Researcher: The target is a Mut7-C RNAse domain-containing protein: MKFLADSMLGSLAKWLRILGYDTLYFPNMEDSELARLAMKEGRVLLTRDQELARRKGLKALLIKSEKLQEQITQVFRELNLEKKNPFSRCPVCNTPLQPVDKEAVRGRVPAYVFETQDSFSICPGCQRIYWRGTHWQKMNETINHWIL

The starting minibinder is: GKEVEEAIKEFRKWLDKNLKDENDIFFRKIFDEAVEELREEGLSDETFLGKLEAISYFIKEFIQ

Backbone model:
Amino acid sequence: MKFLADSMLGSLAKWLRILGYDTLYFPNMEDSELARLAMKEGRVLLTRDQELARRKGLKALLIKSEKLQEQITQVFRELNLEKKNPFSRCPVCNTPLQPVDKEAVRGRVPAYVFETQDSFSICPGCQRIYWRGTHWQKMNETINHWIL
Amino acid sequence: GKEVEEAIKEFRKWLDKNLKDENDIFFRKIFDEAVEELREEGLSDETFLGKLEAISYFIKEFIQ
């Protein structure tokens, strides 16, 4: 399942990407263009605008809360989503992450990280490097509480 | 030590300047919880600072 988030839902979009879901976010795109893109690509449009959510021929979910936790819970519950492949997708640019050789990241991550981590991922779209440190553990625990 | 406490203070100051929405406030909470867990581990200042740098680096990339 793929998503398109409207301008009000940027944080939701980033977290859906962390949870492994292909989620587009264009904060400056107009509603009619969002709807057209969602229909063209078979995406569920996430919006807090009731009128947009009711458009004929559009797959949409009306997001009821302003609170991020409640938004994530709603999306997972109402669409029967599962924790698919968390941390498999770049939260910044939506590109699937790829494994990268540890030697290729020498000098590109903090020295402590390089010394203590064995596995790295890279976003081929924006070249950001990721690893499973304390932040990964804390975020994974939070995700489990939000959706399980 | 003193160097650890200054690093924590500086990153909290950075978070205050760069908070944009509820998601950013969430990362402040995650950072504070991680700091408290690290204090309980009895770490050297060097190891403590390395773990702080790793967490701070991720949060900076996510918020931007």

Modeller: All structures and binding effects here are computed predictions, untested by experiment.

Researcher: Would ordering E37R/F62Y give me a better binder than the parent, meaning the best design so far?

Modeller: No, a worse one is predicted. The parent's Glu37 forms a salt bridge with target Lys138, while its Phe62 rests against target Lys14, Ile18 and Pro91. Charge reversal or the added hydroxyl could hurt, but the variant has no reliable pose to examine.

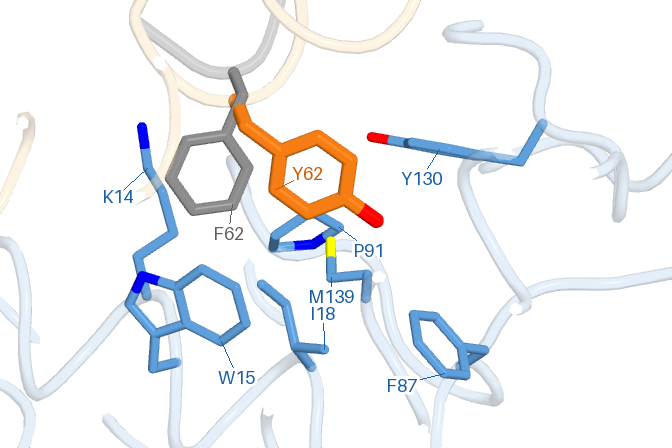
F62Y, with the old side chain gray, the new one orange, and target residues including Lys14, Ile18 and Pro91 blue. Here and below, any dashes link polar atoms that lie close in one sampled model; the text goes by what most predictions agree on, which may be fewer bonds.

Researcher: How does Y57M/I63E change affinity?

Modeller: It is predicted to lower it. Binder Tyr57 lies against target Pro110 and Trp131, whereas Ile63 only grazes target Lys14. Losing the ring may matter, though the mutations come together and the new pose is uncertain.

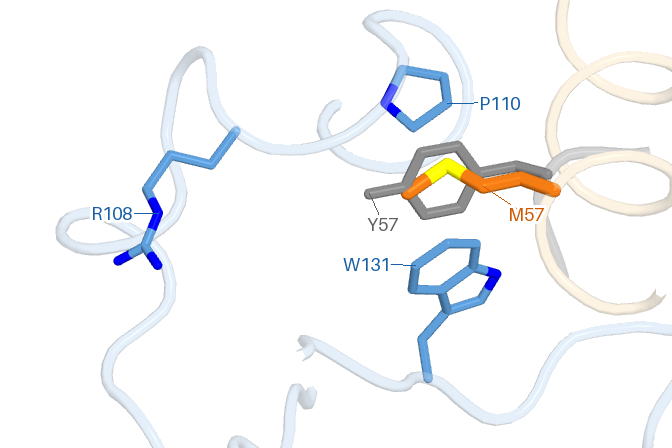
Y57M beside target Arg108, Pro110 and Trp131.

Researcher: Is E33I/F58V a stronger binder than the parent?

Modeller: No, it is modelled as far weaker. Binder Glu33 pairs with target Lys138, and Phe58 contacts target Tyr130, His135 and Met139. The mutations remove a charge and shorten a side chain, but no dependable structure shows the consequences.

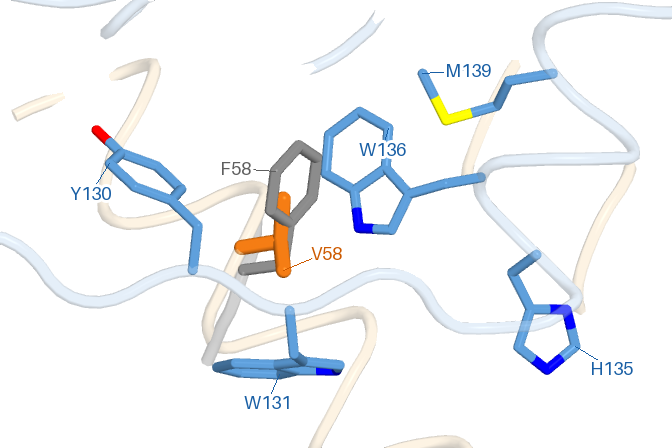
F58V among target Tyr130, Trp131, His135 and Met139.

Researcher: Does T47Y/G50M make the binder stickier?

Modeller: No, about equally sticky in the predictions. Both positions go from brushing target Tyr112 to packing against it. Other contacts shift, including loss of binder Glu33's salt bridge, which may offset any gain.

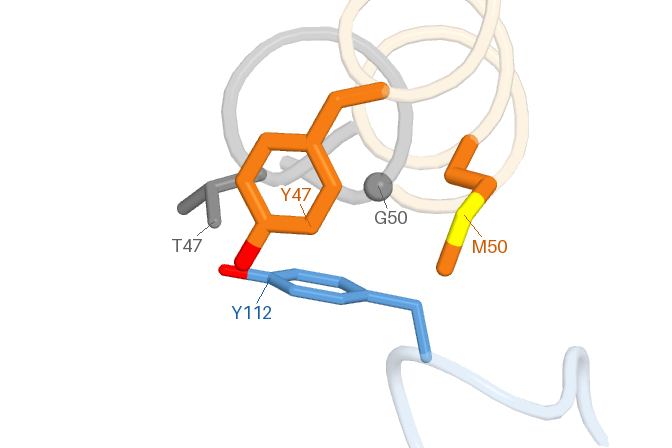
T47Y/G50M beside target Tyr112.

Researcher: Is F27Q predicted to be the better binder?

Modeller: Yes, predicted better, and it becomes the parent. In the binder's second helix, Phe27's packing against target Met139 gives way to a hydrogen bond from Gln27 to target His135. Binder Asn23 also gains a backbone hydrogen bond with target Ser11. A polar partner seems to suit the histidine.

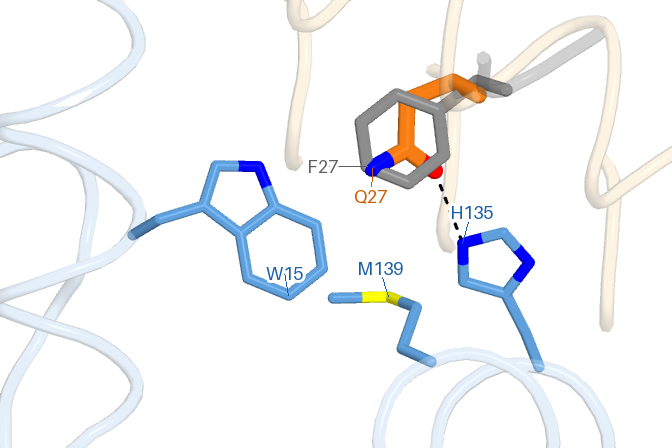
F27Q near target Trp15, His135 and Met139.

Researcher: Can D21T/A54Y out-bind the parent?

Modeller: No, it is predicted to fall far short, with no trustworthy pose. Binder Asp21, in a loop, hydrogen-bonds to target Ser11, and Ala54 sits just against target Tyr112, Val113 and Trp131. Threonine may break that bond, or tyrosine may be too bulky.

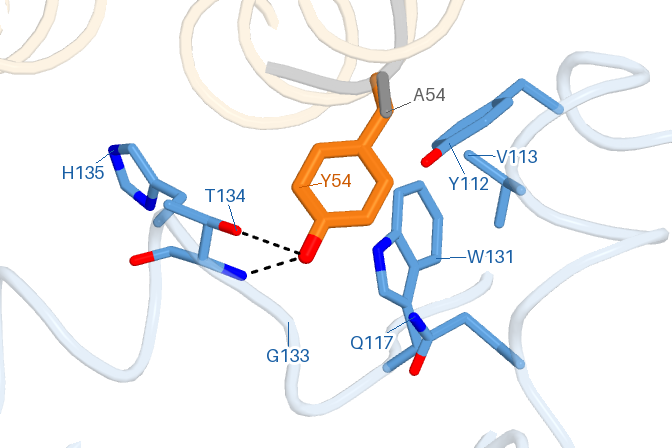
A54Y among target Tyr112, Val113 and Trp131.

Researcher: Would ordering F58Q give me a better binder?

Modeller: Yes, a far better one is predicted, so it is carried forward. In the binder's third helix, Gln58 keeps phenylalanine's contacts with target Trp131 and His135 but leaves Tyr130 and Met139. Binder Glu22 gains a hydrogen bond to the backbone of target Leu68. An amide plausibly suits the two target rings, which both carry polar nitrogen.

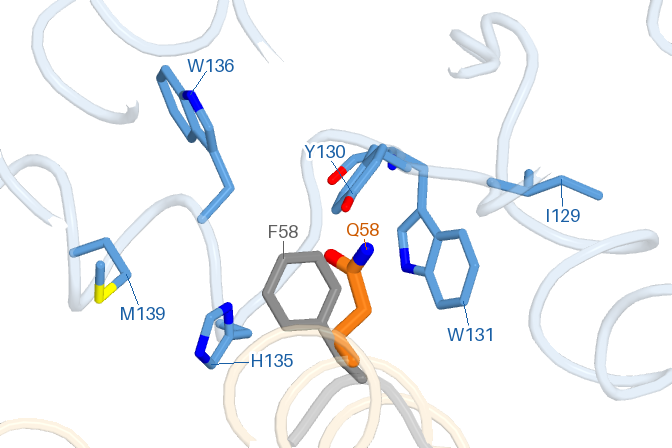
F58Q among target Tyr130, Trp131, His135 and Met139.

Researcher: How does Q58D change affinity?

Modeller: Predicted affinity drops. Aspartate still touches target Trp131 and His135, and adds a hydrogen bond to Trp131, but binder Glu61 and Phe62 lose packing against target Arg128 and Tyr130, respectively. A shorter, charged side chain may be costly here.

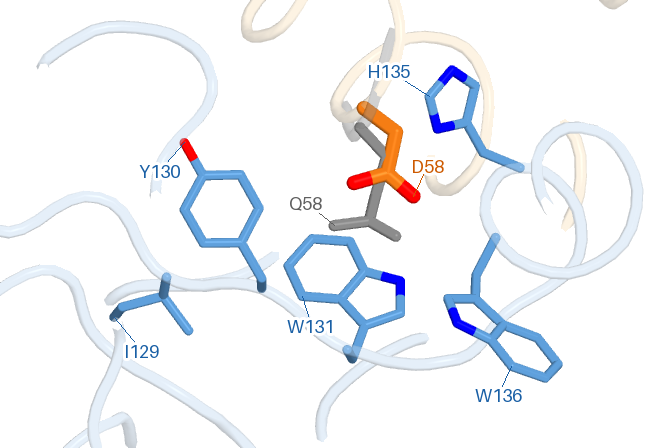
Q58D near target Tyr130, Trp131 and His135.

Researcher: Is T47L stronger than the parent?

Modeller: No, it is computed to be equivalent. Leucine rests against target Tyr112, which threonine hardly reaches, and binder Ala34 gains contact with target Lys138. Neither addition appears to count for much.

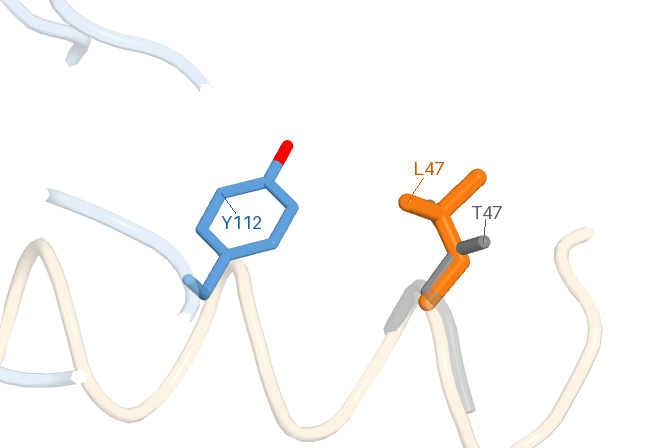
T47L beside target Tyr112.

Researcher: Does Q58Y make the binder stickier?

Modeller: No, it is predicted to be far less sticky. Tyrosine retains glutamine's partners, reaches target Tyr130 and hydrogen-bonds to Trp131's backbone. However, binder Glu22, Ile55 and Glu61 each lose an interaction. Since phenylalanine also trails glutamine, a large ring may keep the binder from seating well.

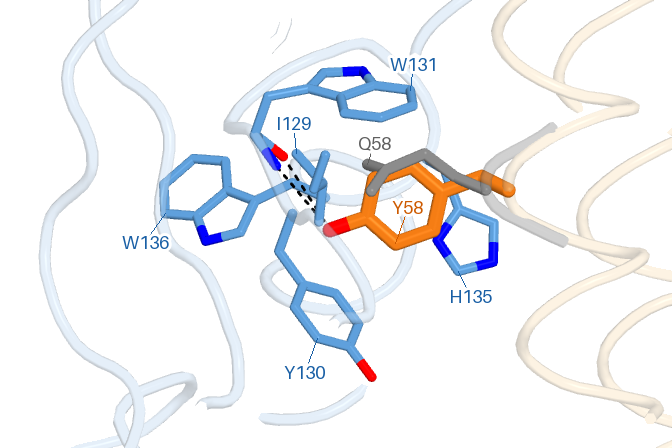
Q58Y near target Tyr130, Trp131 and His135.

Researcher: Is I55N predicted to be the better binder?

Modeller: No, predicted worse. Binder Ile55 sits against target Thr134 and His135, which asparagine scarcely reaches. That hydrophobic packing seems worth more than the backbone hydrogen bond gained between binder Ile63 and target Lys14.

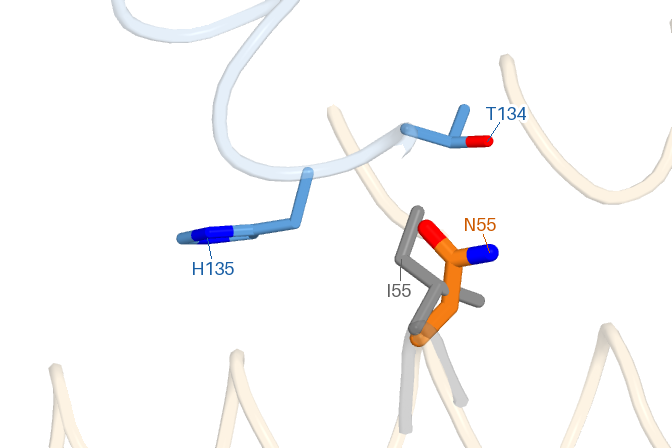
I55N beside target Thr134 and His135.

Researcher: Can E33D out-bind the parent?

Modeller: No, the prediction is a tie. The shorter aspartate gives up glutamate's packing and salt bridge with target Lys138, suggesting that this pairing contributes little.

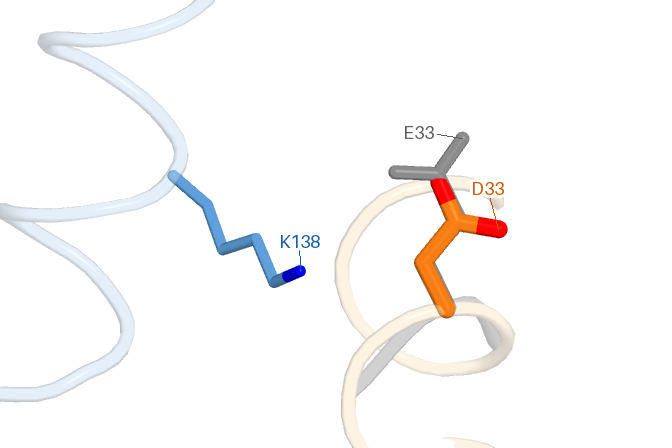
E33D beside target Lys138.

Researcher: Would ordering E33L/E61Y give me a better binder?

Modeller: No, an equivalent one is expected. Binder Leu33 lets go of target Lys138. Tyr61 keeps glutamate's contact with target Arg128, adds Ile129 and Tyr130, and hydrogen-bonds to Ile129's backbone. Binder Glu22 and Ile55 lose contacts, so gains and losses may cancel.

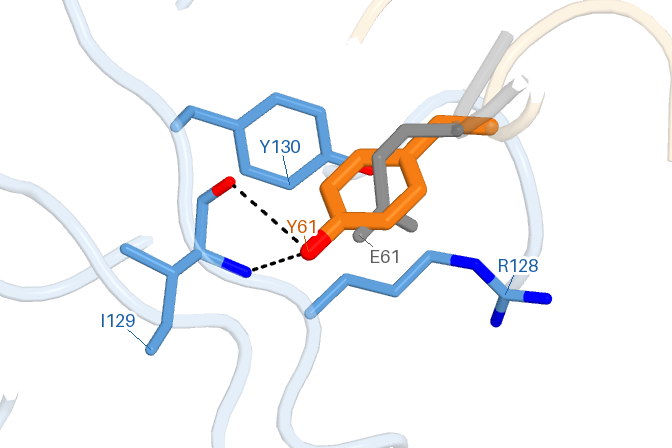
E61Y along target Arg128, Ile129 and Tyr130.

Researcher: How does E22R change affinity?

Modeller: Predicted affinity stays about the same. Arginine abandons glutamate's contacts with target Lys67 and Leu68. Binder Asn23 loses its hydrogen bonds too, but neighbouring Asp24 picks up target Trp15 and Leu68, perhaps compensating.

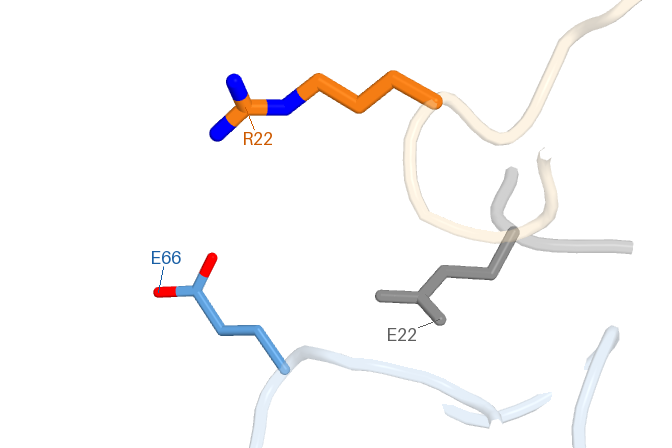
E22R near target Glu66, with the old binder overlaid on the new pose.

Researcher: Is F26Q/E61Q stronger than the parent?

Modeller: Yes, it is modelled as stronger and becomes the parent. Binder Gln26 keeps phenylalanine's contacts with target Trp15 and Trp146 but drops Thr142. Gln61 stays against target Arg128 and adds a hydrogen bond to Ile129's backbone. Binder Gln58 now bonds to the backbone of target Trp131, while Glu33 loses its salt bridge. The backbone bonds may explain the gain, but neither mutation can be credited alone.

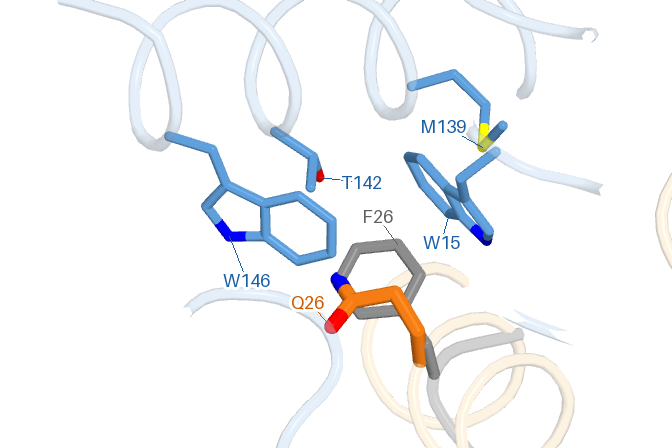
F26Q among target Trp15, Thr142 and Trp146.

Researcher: Does G50N make the binder stickier?

Modeller: No, about equally sticky by prediction. Asparagine leans on target Tyr112, which glycine only skims, but extra contact with this ring again brings no evident benefit.

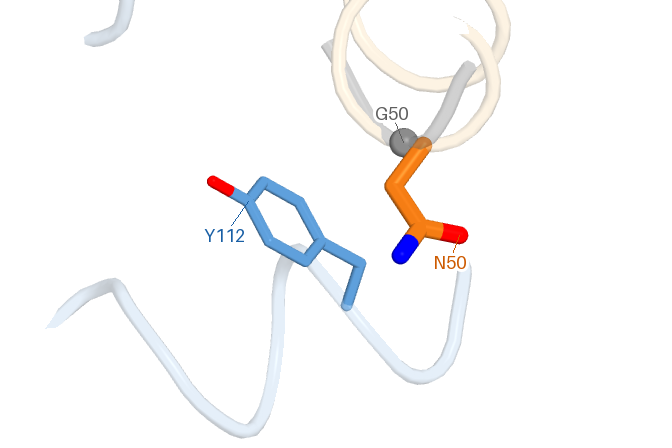
G50N beside target Tyr112.

Researcher: Is E37K predicted to be the better binder?

Modeller: No, predicted comparable. Binder Glu37 forms a salt bridge with target Lys138 but also lies near the target's like-charged Glu141. Lysine simply packs against Lys138, so an attraction and a repulsion may disappear together.

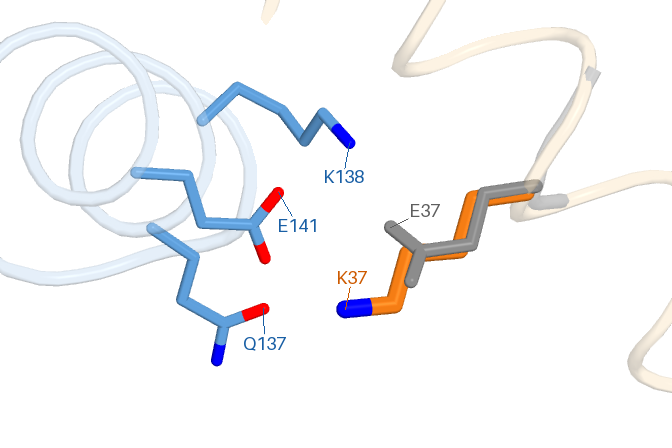
E37K near target Gln137, Lys138 and Glu141.

Researcher: Can T47Y alone out-bind the parent?

Modeller: No, they are expected to tie. Despite its size, tyrosine here makes only glancing contact with target Tyr112, just as threonine does.

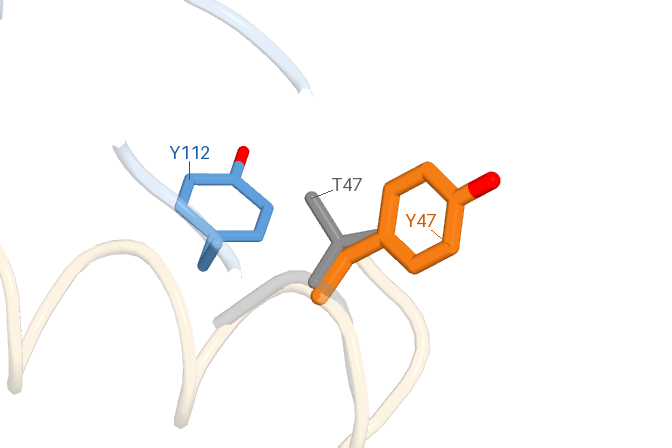
T47Y beside target Tyr112.

Researcher: Which design is best overall?

Modeller: The F26Q/F27Q/F58Q/E61Q variant, predicted to bind far better than the start: GKEVEEAIKEFRKWLDKNLKDENDIQQRKIFDEAVEELREEGLSDETFLGKLEAISYQIKQFIQ

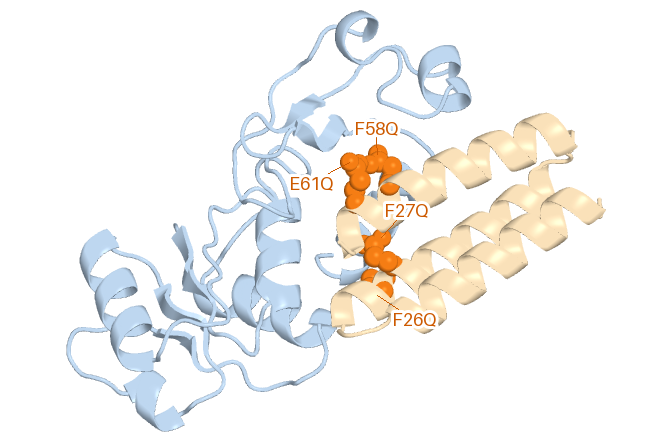
The final complex, with the target pale blue, the binder pale orange and the F26Q/F27Q/F58Q/E61Q side chains as orange spheres.

Researcher: What does this target want from a binder?

Modeller: The predictions favor neutral amides that can both pack and hydrogen-bond. The clearest cases are binder Gln58, against target Trp131 and His135, and Gln27, bonded to that same histidine. Binder Gln26 and Gln61 are supported as a pair, facing target Trp15 and Trp146 and the Ile129 backbone, respectively.

Hydrophobic packing is favored at binder Ile55. The best model also retains the binder's aromatic Tyr57 and Phe62, small Ala54 and hydrogen-bonding Asp21 and Asn23, though no trial isolates them.

The predictions argue against an aromatic ring or aspartate at binder position 58, and asparagine at 55. They show little reward for added bulk near target Tyr112 or for either salt bridge to Lys138 individually.